Engineer: Which surface does the binder cover on this target, a response regulatory domain-containing protein from Pseudomonadota?

Target: MDTTGMPFDVLIVEDNFIIGLDTEMILRDLGVASVRLATDASAALRAIDAQLPDFALIDVDLGNSSGYEVAAILAQRDVPFAFATGYAELQAPPPLLRGARIVGKPYTIDSLRNLLTRAK

Starting binder, a 64-residue minibinder: PPSPAEEFLALVRRHAAAAGESEGAARRLREHEGQILARFDRRFRPKLSEEEYERDRAELAREL

Folding the sequences together gives this model.
């Protein structure tokens, strides 16, 4: 499906293999044409350097790296993004997440659709 | 054109490879076999005939 409301290329920054797989399956069901994966901040920055994504979904808990560095670069390049977080951070988001676009894990097709159709 | 099992396996392999080197990718598939098969079942069980499903699922399981 191709719509003017769906980003063409979405970068997923997620270090959990199964969560990344689930995320891509939902994005493909929503009609996202291109999905790229990065498992840490370094890989994400290389992907951004290769080609700016139209949207990025960034896990705040990347284990040995920080999603905030990736977000800062995307903000400088005017690329829309959202942070993905678990239930605890949805209830009481840390100060660094205030004002940021946030979506809770586990994702649903509805939560990702709403997120992507509001991507500006 | 690839079957549902082939398409799903290609997607799974790309994610497993993104999380590490190729030897680690093979290990990740084996370690998560049950979770991978469960996702295939959820996605394709309602879309395939019983015969198509059994054939494709068996193919996927052999390739993991």
């Amino acid at each position: 499906m191709d719509t003017t409301g769906m980003p063409f290329d979405v970068l997923i920054v997620e270090d959990n293999f199964i969560i990344g797989l689930d995320t891509e399956m939902i994005l493909r069901d929503l009609g996202v044409a291109s999905v790229r994966l990065a498992t840490d901040a370094s890989a994400a920055l290389r992907a951004i350097d290769a080609q700016l994504p139209d949207f990025a979904l960034i896990d705040v808990d990347l284990g040995n790296s920080s999603g905030y560095e990736v977000a800062a670069i995307l903000a400088q390049r005017d690329v829309p993004f959202a942070f993905a977080t678990g239930y605890a951070e949805l209830q009481a988001p840390p100060p660094l997440l205030r004002g940021a676009r946030i979506v809770g894990k586990p994702y649903t097709i509805d939560s990702l659709r709403n997120l992507l159709t509001r991507a500006k | 054109p690839p079957s549902p099992a082939e398409e799903f396996l290609a997607l799974v392999r790309r994610h497993a490879a993104a999380a590490g080197e190729s030897e680690g990718a093979a290990r990740r598939l084996r370690e998560h076999e049950g979770q991978i098969l469960a996702r295939f079942d959820r996605r394709f069980r309602p879309k395939l005939s019983e015969e198509e499903y059994e054939r494709d699922r068996a193919e996927l399981a052999r390739e993991l």

Analyst: Mainly one target helix, where hydrophobic F17, I18, L21 and M25 lie among acidic D22, E24 and D29, plus nearby L37 and T39. Nothing here has been made or assayed; structures and outcomes are all computed.

Engineer: The starting design is our incumbent. Binder R14 forms a salt bridge with target E24, and binder L29 grazes target F17. What about R14Y+L29F?

Analyst: A large predicted loss, with no reliable pose. Removing the salt bridge may contribute, but the two substitutions are not separated.

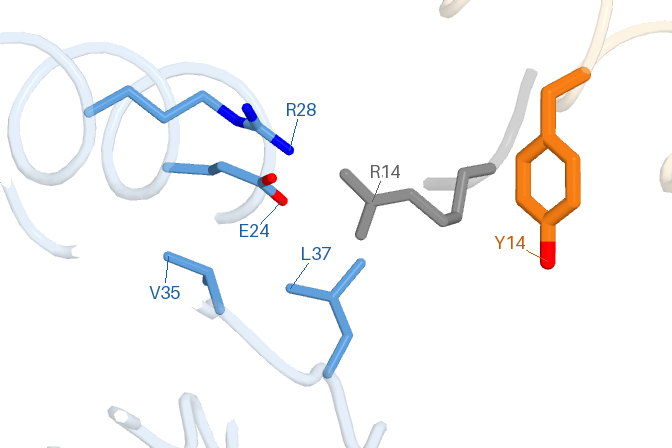
R14Y overlaid on the earlier pose, old side chain gray and new orange, with target E24 and R28 in blue. Here and below, any dashes link polar atoms that lie close in one sampled model; the text goes by what most predictions agree on, which may be fewer bonds.

Engineer: And L11I+H15N+R43F? Binder L11 touches target L21 and E24. H15 lies against target F17, G20, L21, E24 and L37, with hydrogen bonds to L21's backbone and E24. R43 meets target M25 and pairs with D29.

Analyst: Predicted affinity rises, making this the incumbent. I11 contacts target E24, M25 and R28; N15 keeps F17, L37 and the E24 hydrogen bond; F43 covers M25 and I26. Binder F44 also reaches target M25, so better hydrophobic burial there may outweigh the lost salt bridge.

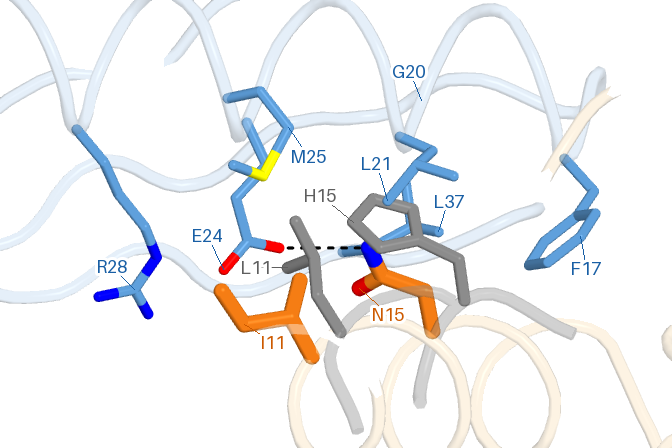
H15N and L11I near target F17, E24 and M25.

Engineer: R42A+F43L? Binder R42 brushes target D22 and I26, while F43 covers M25 and I26.

Analyst: It is computed to be strongly unfavorable. A42 makes no lasting contact and L43 keeps only target M25, suggesting that the smaller side chains leave I26 exposed.

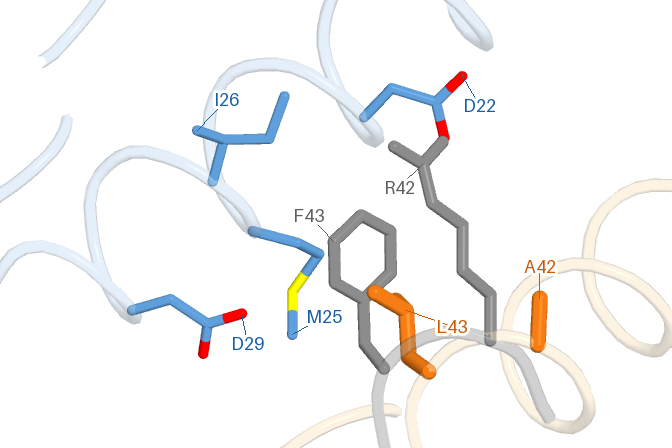
F43L and R42A beside target D22, M25 and I26.

Engineer: I11R+N15H+R39L? Binder I11 touches target E24, M25 and R28; N15 hydrogen-bonds to E24; R39 pairs with D22.

Analyst: Predicted affinity falls sharply, and the binder sits differently. R11 takes over target D22, L39 meets target I18 and I19, and H15 disengages. Relocating the positive charge may encourage the shift.

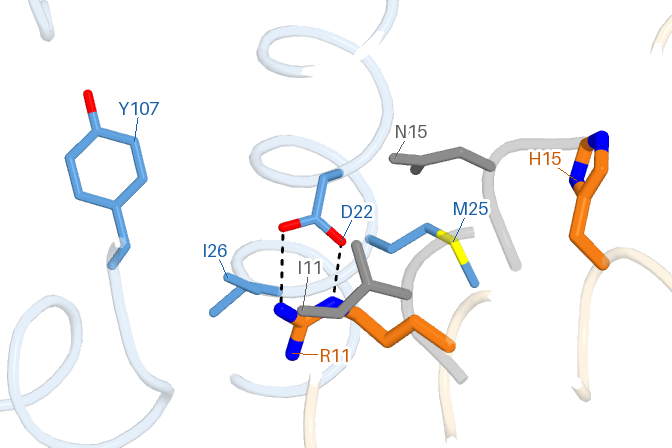
I11R and N15H near target D22 and M25, with the old binder overlaid on the new pose.

Engineer: I11L+A18R+Q35R? Binder I11 is as before, A18 touches target L37 and hydrogen-bonds through its backbone to T39, and Q35 rests on target I18.

Analyst: The mutant is predicted to be very damaging. All three keep their packing partners, but the T39 hydrogen bond disappears, which hardly explains so large a drop.

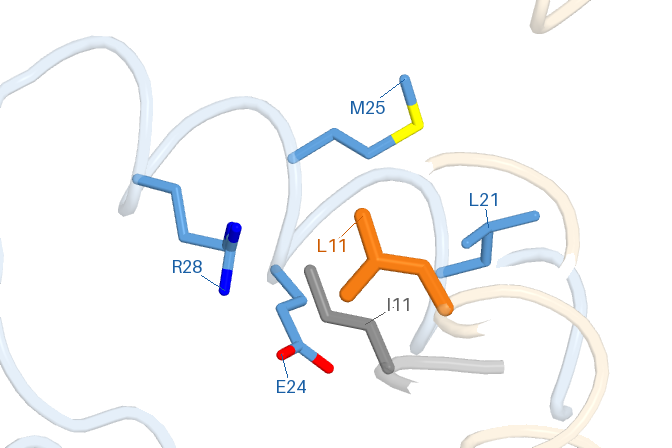
I11L among target E24, M25 and R28.

Engineer: N15Y+Q35I+F43W? The old residues touch target F17, L37 and E24; I18; and M25 and I26, respectively.

Analyst: A predicted loss. Y15 adds target G20 and L21, I35 keeps I18, and W43 adds D29, but binder I36 and F44 lose their contacts. Bulkier rings may displace neighboring packing.

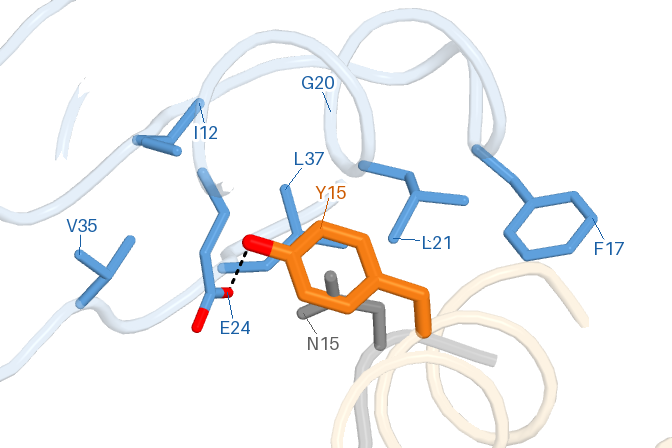
N15Y near target F17, L21 and E24.

Engineer: What about N15M+A18Y+F43Y, where binder N15 and A18 hydrogen-bond to target E24 and T39, and F43 covers M25 and I26?

Analyst: It is computed to be highly unfavorable. M15 and Y18 pack more widely but lack those hydrogen bonds, while Y43 bonds to target D22 and leaves I26. Extra packing apparently cannot compensate.

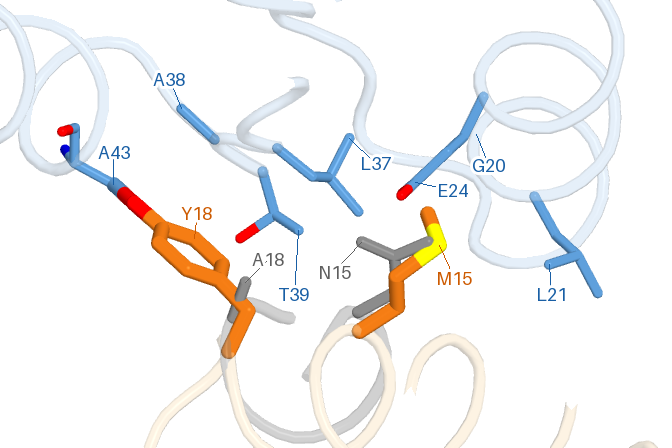
N15M and A18Y near target E24, L37 and T39.

Engineer: I11R+A19R+F43L? Binder I11 and F43 both contact target M25, and A19 skims T39.

Analyst: Predicted affinity drops steeply, and no dependable pose emerges. I11R and F43L each appeared in earlier losses, though never alone.

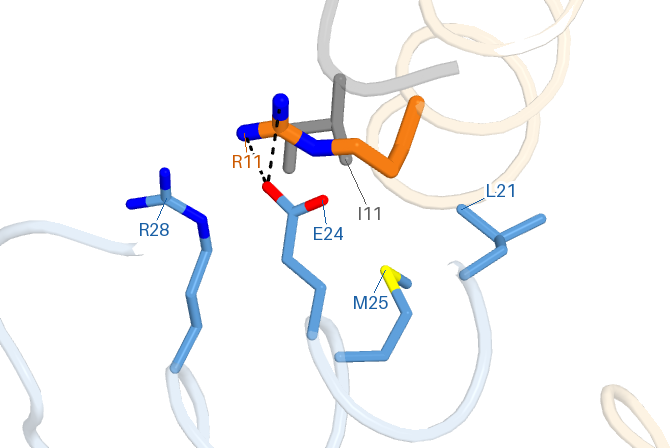
I11R with target E24, M25 and R28.

Engineer: I36V+F43M? Binder I36 rests on target F17, and F43 on M25 and I26.

Analyst: A large predicted loss. V36 no longer reaches target F17, M43 trades I26 for D29, and binder F44 leaves M25. Both hydrophobic patches probably loosen.

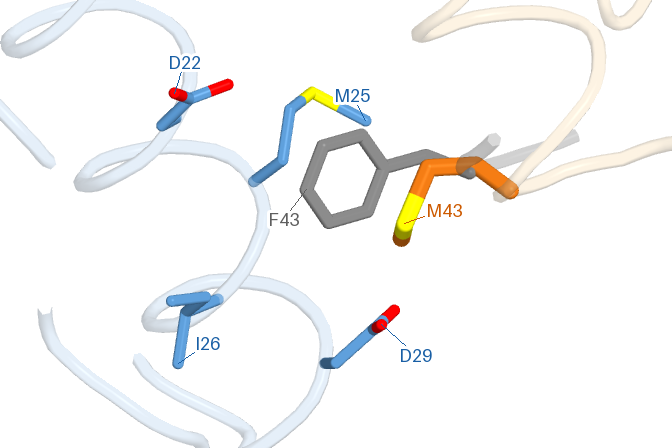
F43M beside target M25, I26 and D29.

Engineer: R14M+L29F+Q35N? Binder R14 pairs with target E24, L29 grazes F17, and Q35 touches I18.

Analyst: This is predicted to be severely damaging, leaving the pose uncertain. Arginine removal again coincides with L29F, so either could be responsible, as could Q35N.

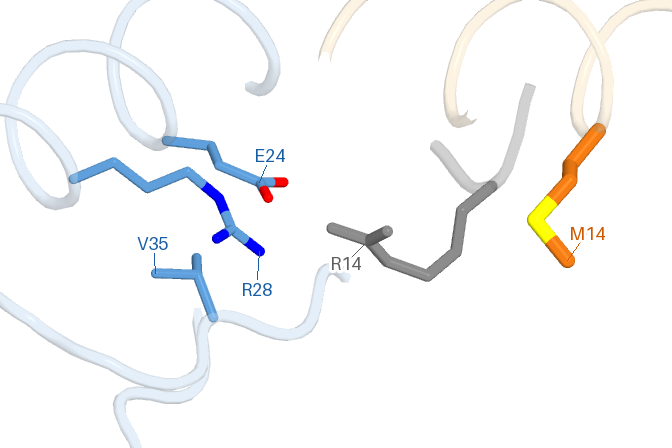
R14M overlaid on the earlier pose near target E24 and R28.

Engineer: A19D+E33R? Binder A19 skims target T39, and E33 has no lasting contact.

Analyst: It is predicted to be advantageous and becomes the incumbent. D19 settles against target T39, and binder R28 regains target F17. R33 stays out of contact, though its positive charge might suit this acidic surface from a distance. Neither substitution can be credited alone.

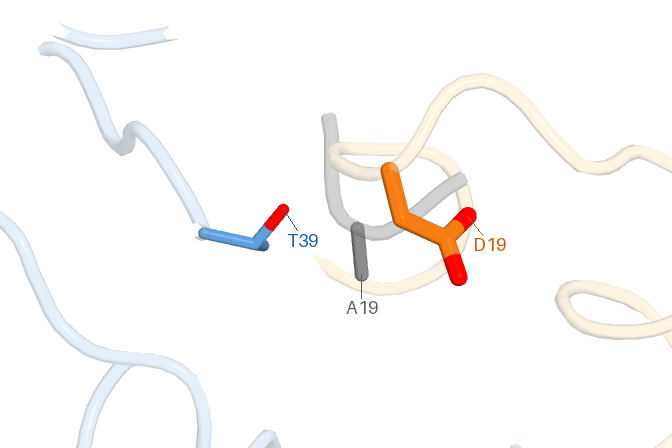
A19D beside target T39.

Engineer: F8M+I36V+K47E? Binder F8 covers target L21 and M25, I36 touches F17, and K47 now pairs with D29.

Analyst: Predicted affinity plunges, with no credible pose. Smaller hydrophobic side chains and an acid facing target D29 are both plausible causes.

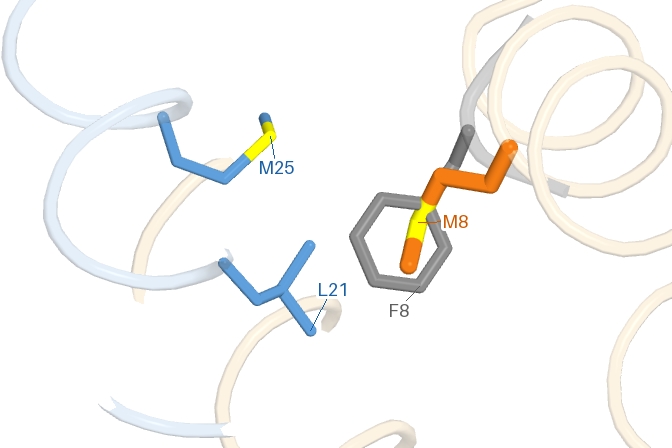
F8M overlaid on the earlier pose near target L21 and M25.

Engineer: F8N+R28K? Binder F8 covers target L21 and M25, and binder R28 leans on target F17.

Analyst: It is computed to be very unfavorable, and the placement is unresolved. Both mutants lacking F8 fare badly, hinting that its ring suits this hydrophobic patch.

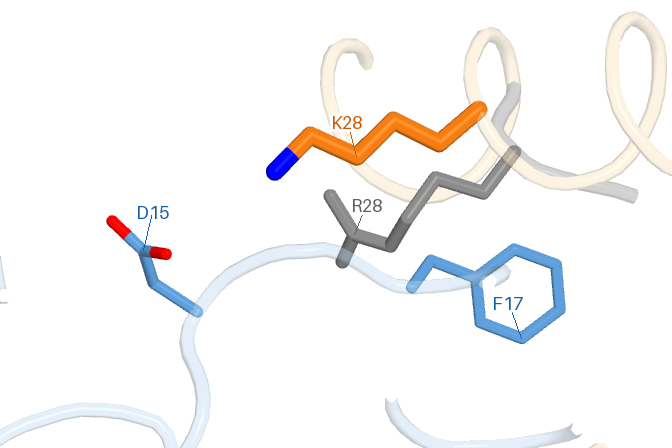
R28K overlaid on the earlier pose near target D15 and F17.

Engineer: N15H+H32A? Binder N15 touches target F17 and L37 and bonds to E24; H32 touches target F17 and I18.

Analyst: It is predicted to be tolerated, with little change, so the incumbent stays. H15 regains target G20 and L21 and bonds to both E24 and L21's backbone, while A32 keeps only F17. These effects may cancel, or both may be small.

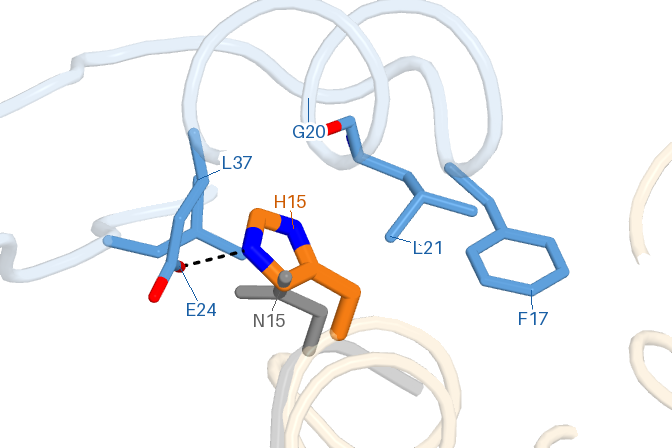
N15H near target F17, L21 and E24.

Engineer: I11W+K47Y? Binder I11 contacts target E24, M25 and R28, and K47 pairs with D29.

Analyst: A heavy predicted loss, without a trustworthy pose. Tryptophan may crowd the site, and tyrosine cannot form the salt bridge.

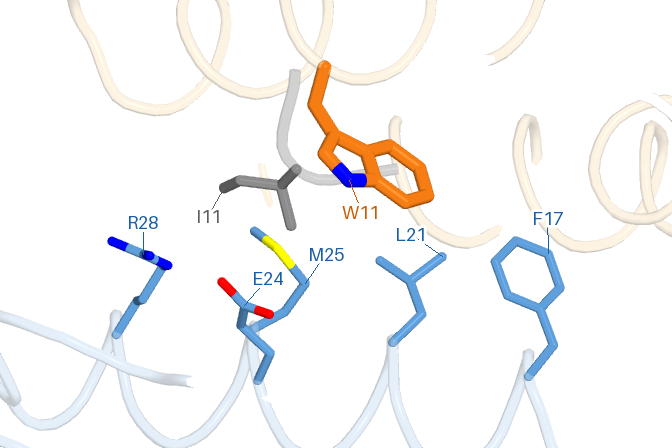
I11W overlaid on the earlier pose near target E24, M25 and R28.

Engineer: D19E+I36W? Binder D19 touches target T39, and I36 touches F17.

Analyst: Predicted affinity falls a long way, and no convincing pose remains. With valine also appearing only in losses, position 36 may need a close size match.

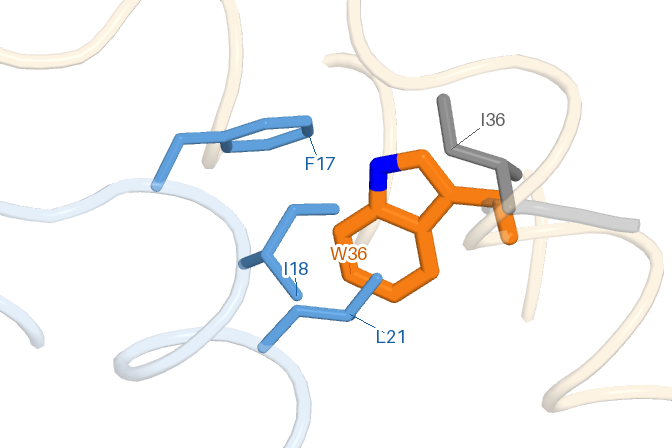
I36W overlaid on the earlier pose near target F17, I18 and L21.

Engineer: E50P+E51A, in the binder's third helix, where neither glutamate steadily contacts the target?

Analyst: The pair is computed to be neutral and is not adopted. Both stay clear of the target, and proline is often accommodated at a helix's start.

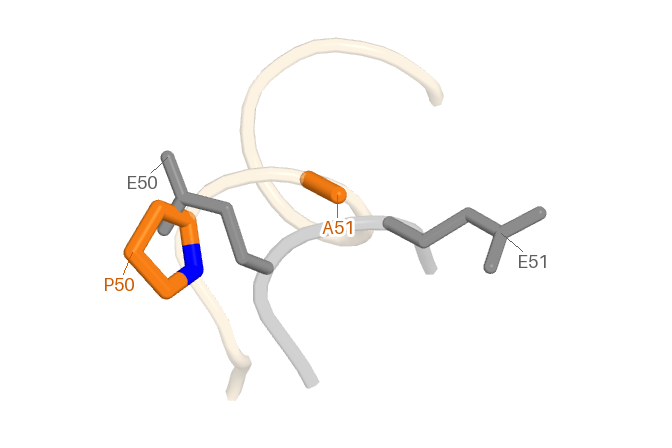
E50P and E51A, with no target residue close enough to draw.

Engineer: E6P+R33P, in the binder's first and second helices? Neither old residue has a steady target contact.

Analyst: This is predicted to be extremely damaging, with no reliable placement. Proline lacks the backbone hydrogen-bond donor a helix uses, so it probably distorts the helices carrying the interface.

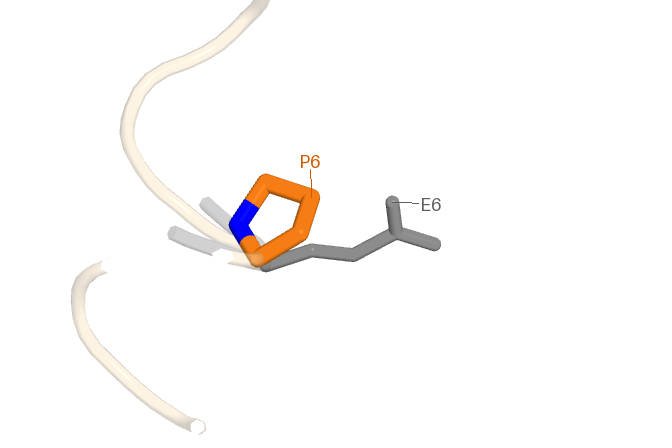
E6P overlaid on the earlier pose, with no target residue nearby.

Engineer: R14I+A18D? Binder R14 pairs with target E24, and A18 touches L37.

Analyst: A large predicted loss. I14 disengages, while D18 leaves target L37 and hydrogen-bonds to T39. Binder R42 gains a salt bridge with target D22, but the new bonds seemingly cannot replace what is lost.

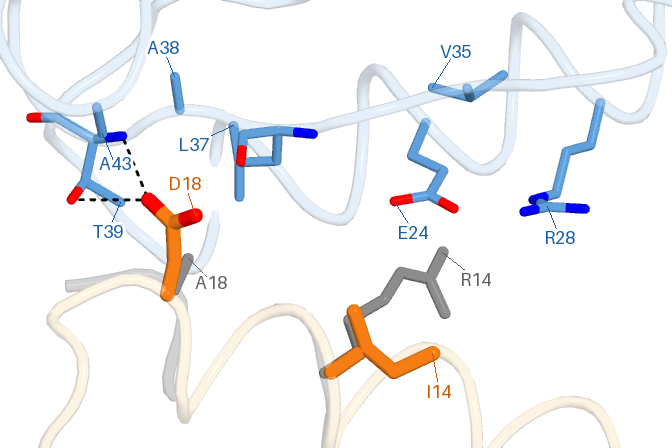
A18D and R14I near target E24, L37 and T39.

Engineer: Which design is best overall?

Analyst: The one carrying L11I+H15N+A19D+E33R+R43F, a large predicted gain over the start, with a confidently modelled interface.

Final binder: PPSPAEEFLAIVRRNAAADGESEGAARRLREHRGQILARFDRFFRPKLSEEEYERDRAELAREL

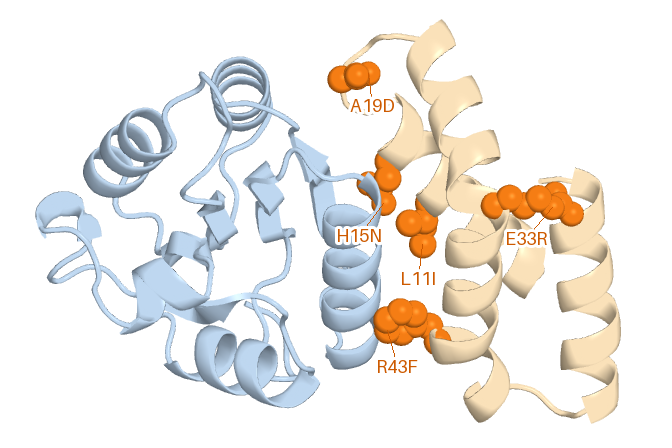
The final complex, target pale blue and binder pale orange, with side chains that differ from the start as orange spheres.

Engineer: What does this target want from a binder?

Analyst: The predictions favor well-fitted hydrophobic side chains: binder F8, I11, F43 and F44 around target M25, with F43 also covering I26, and binder I36 against target F17. They favor positive partners for the target's acids: binder R14 for E24, R39 for D22 and K47 for D29. Binder position 15 suits asparagine or histidine, hydrogen-bonding to target E24, while the binder's loop suits small A18 against target L37 and D19 beside T39.

They disfavor removing those positive charges, replacing either F8 or F43, tryptophan at binder positions 11 or 36, and proline within the two contacting helices. Since every mutant combines substitutions, each of these single-position preferences remains an inference.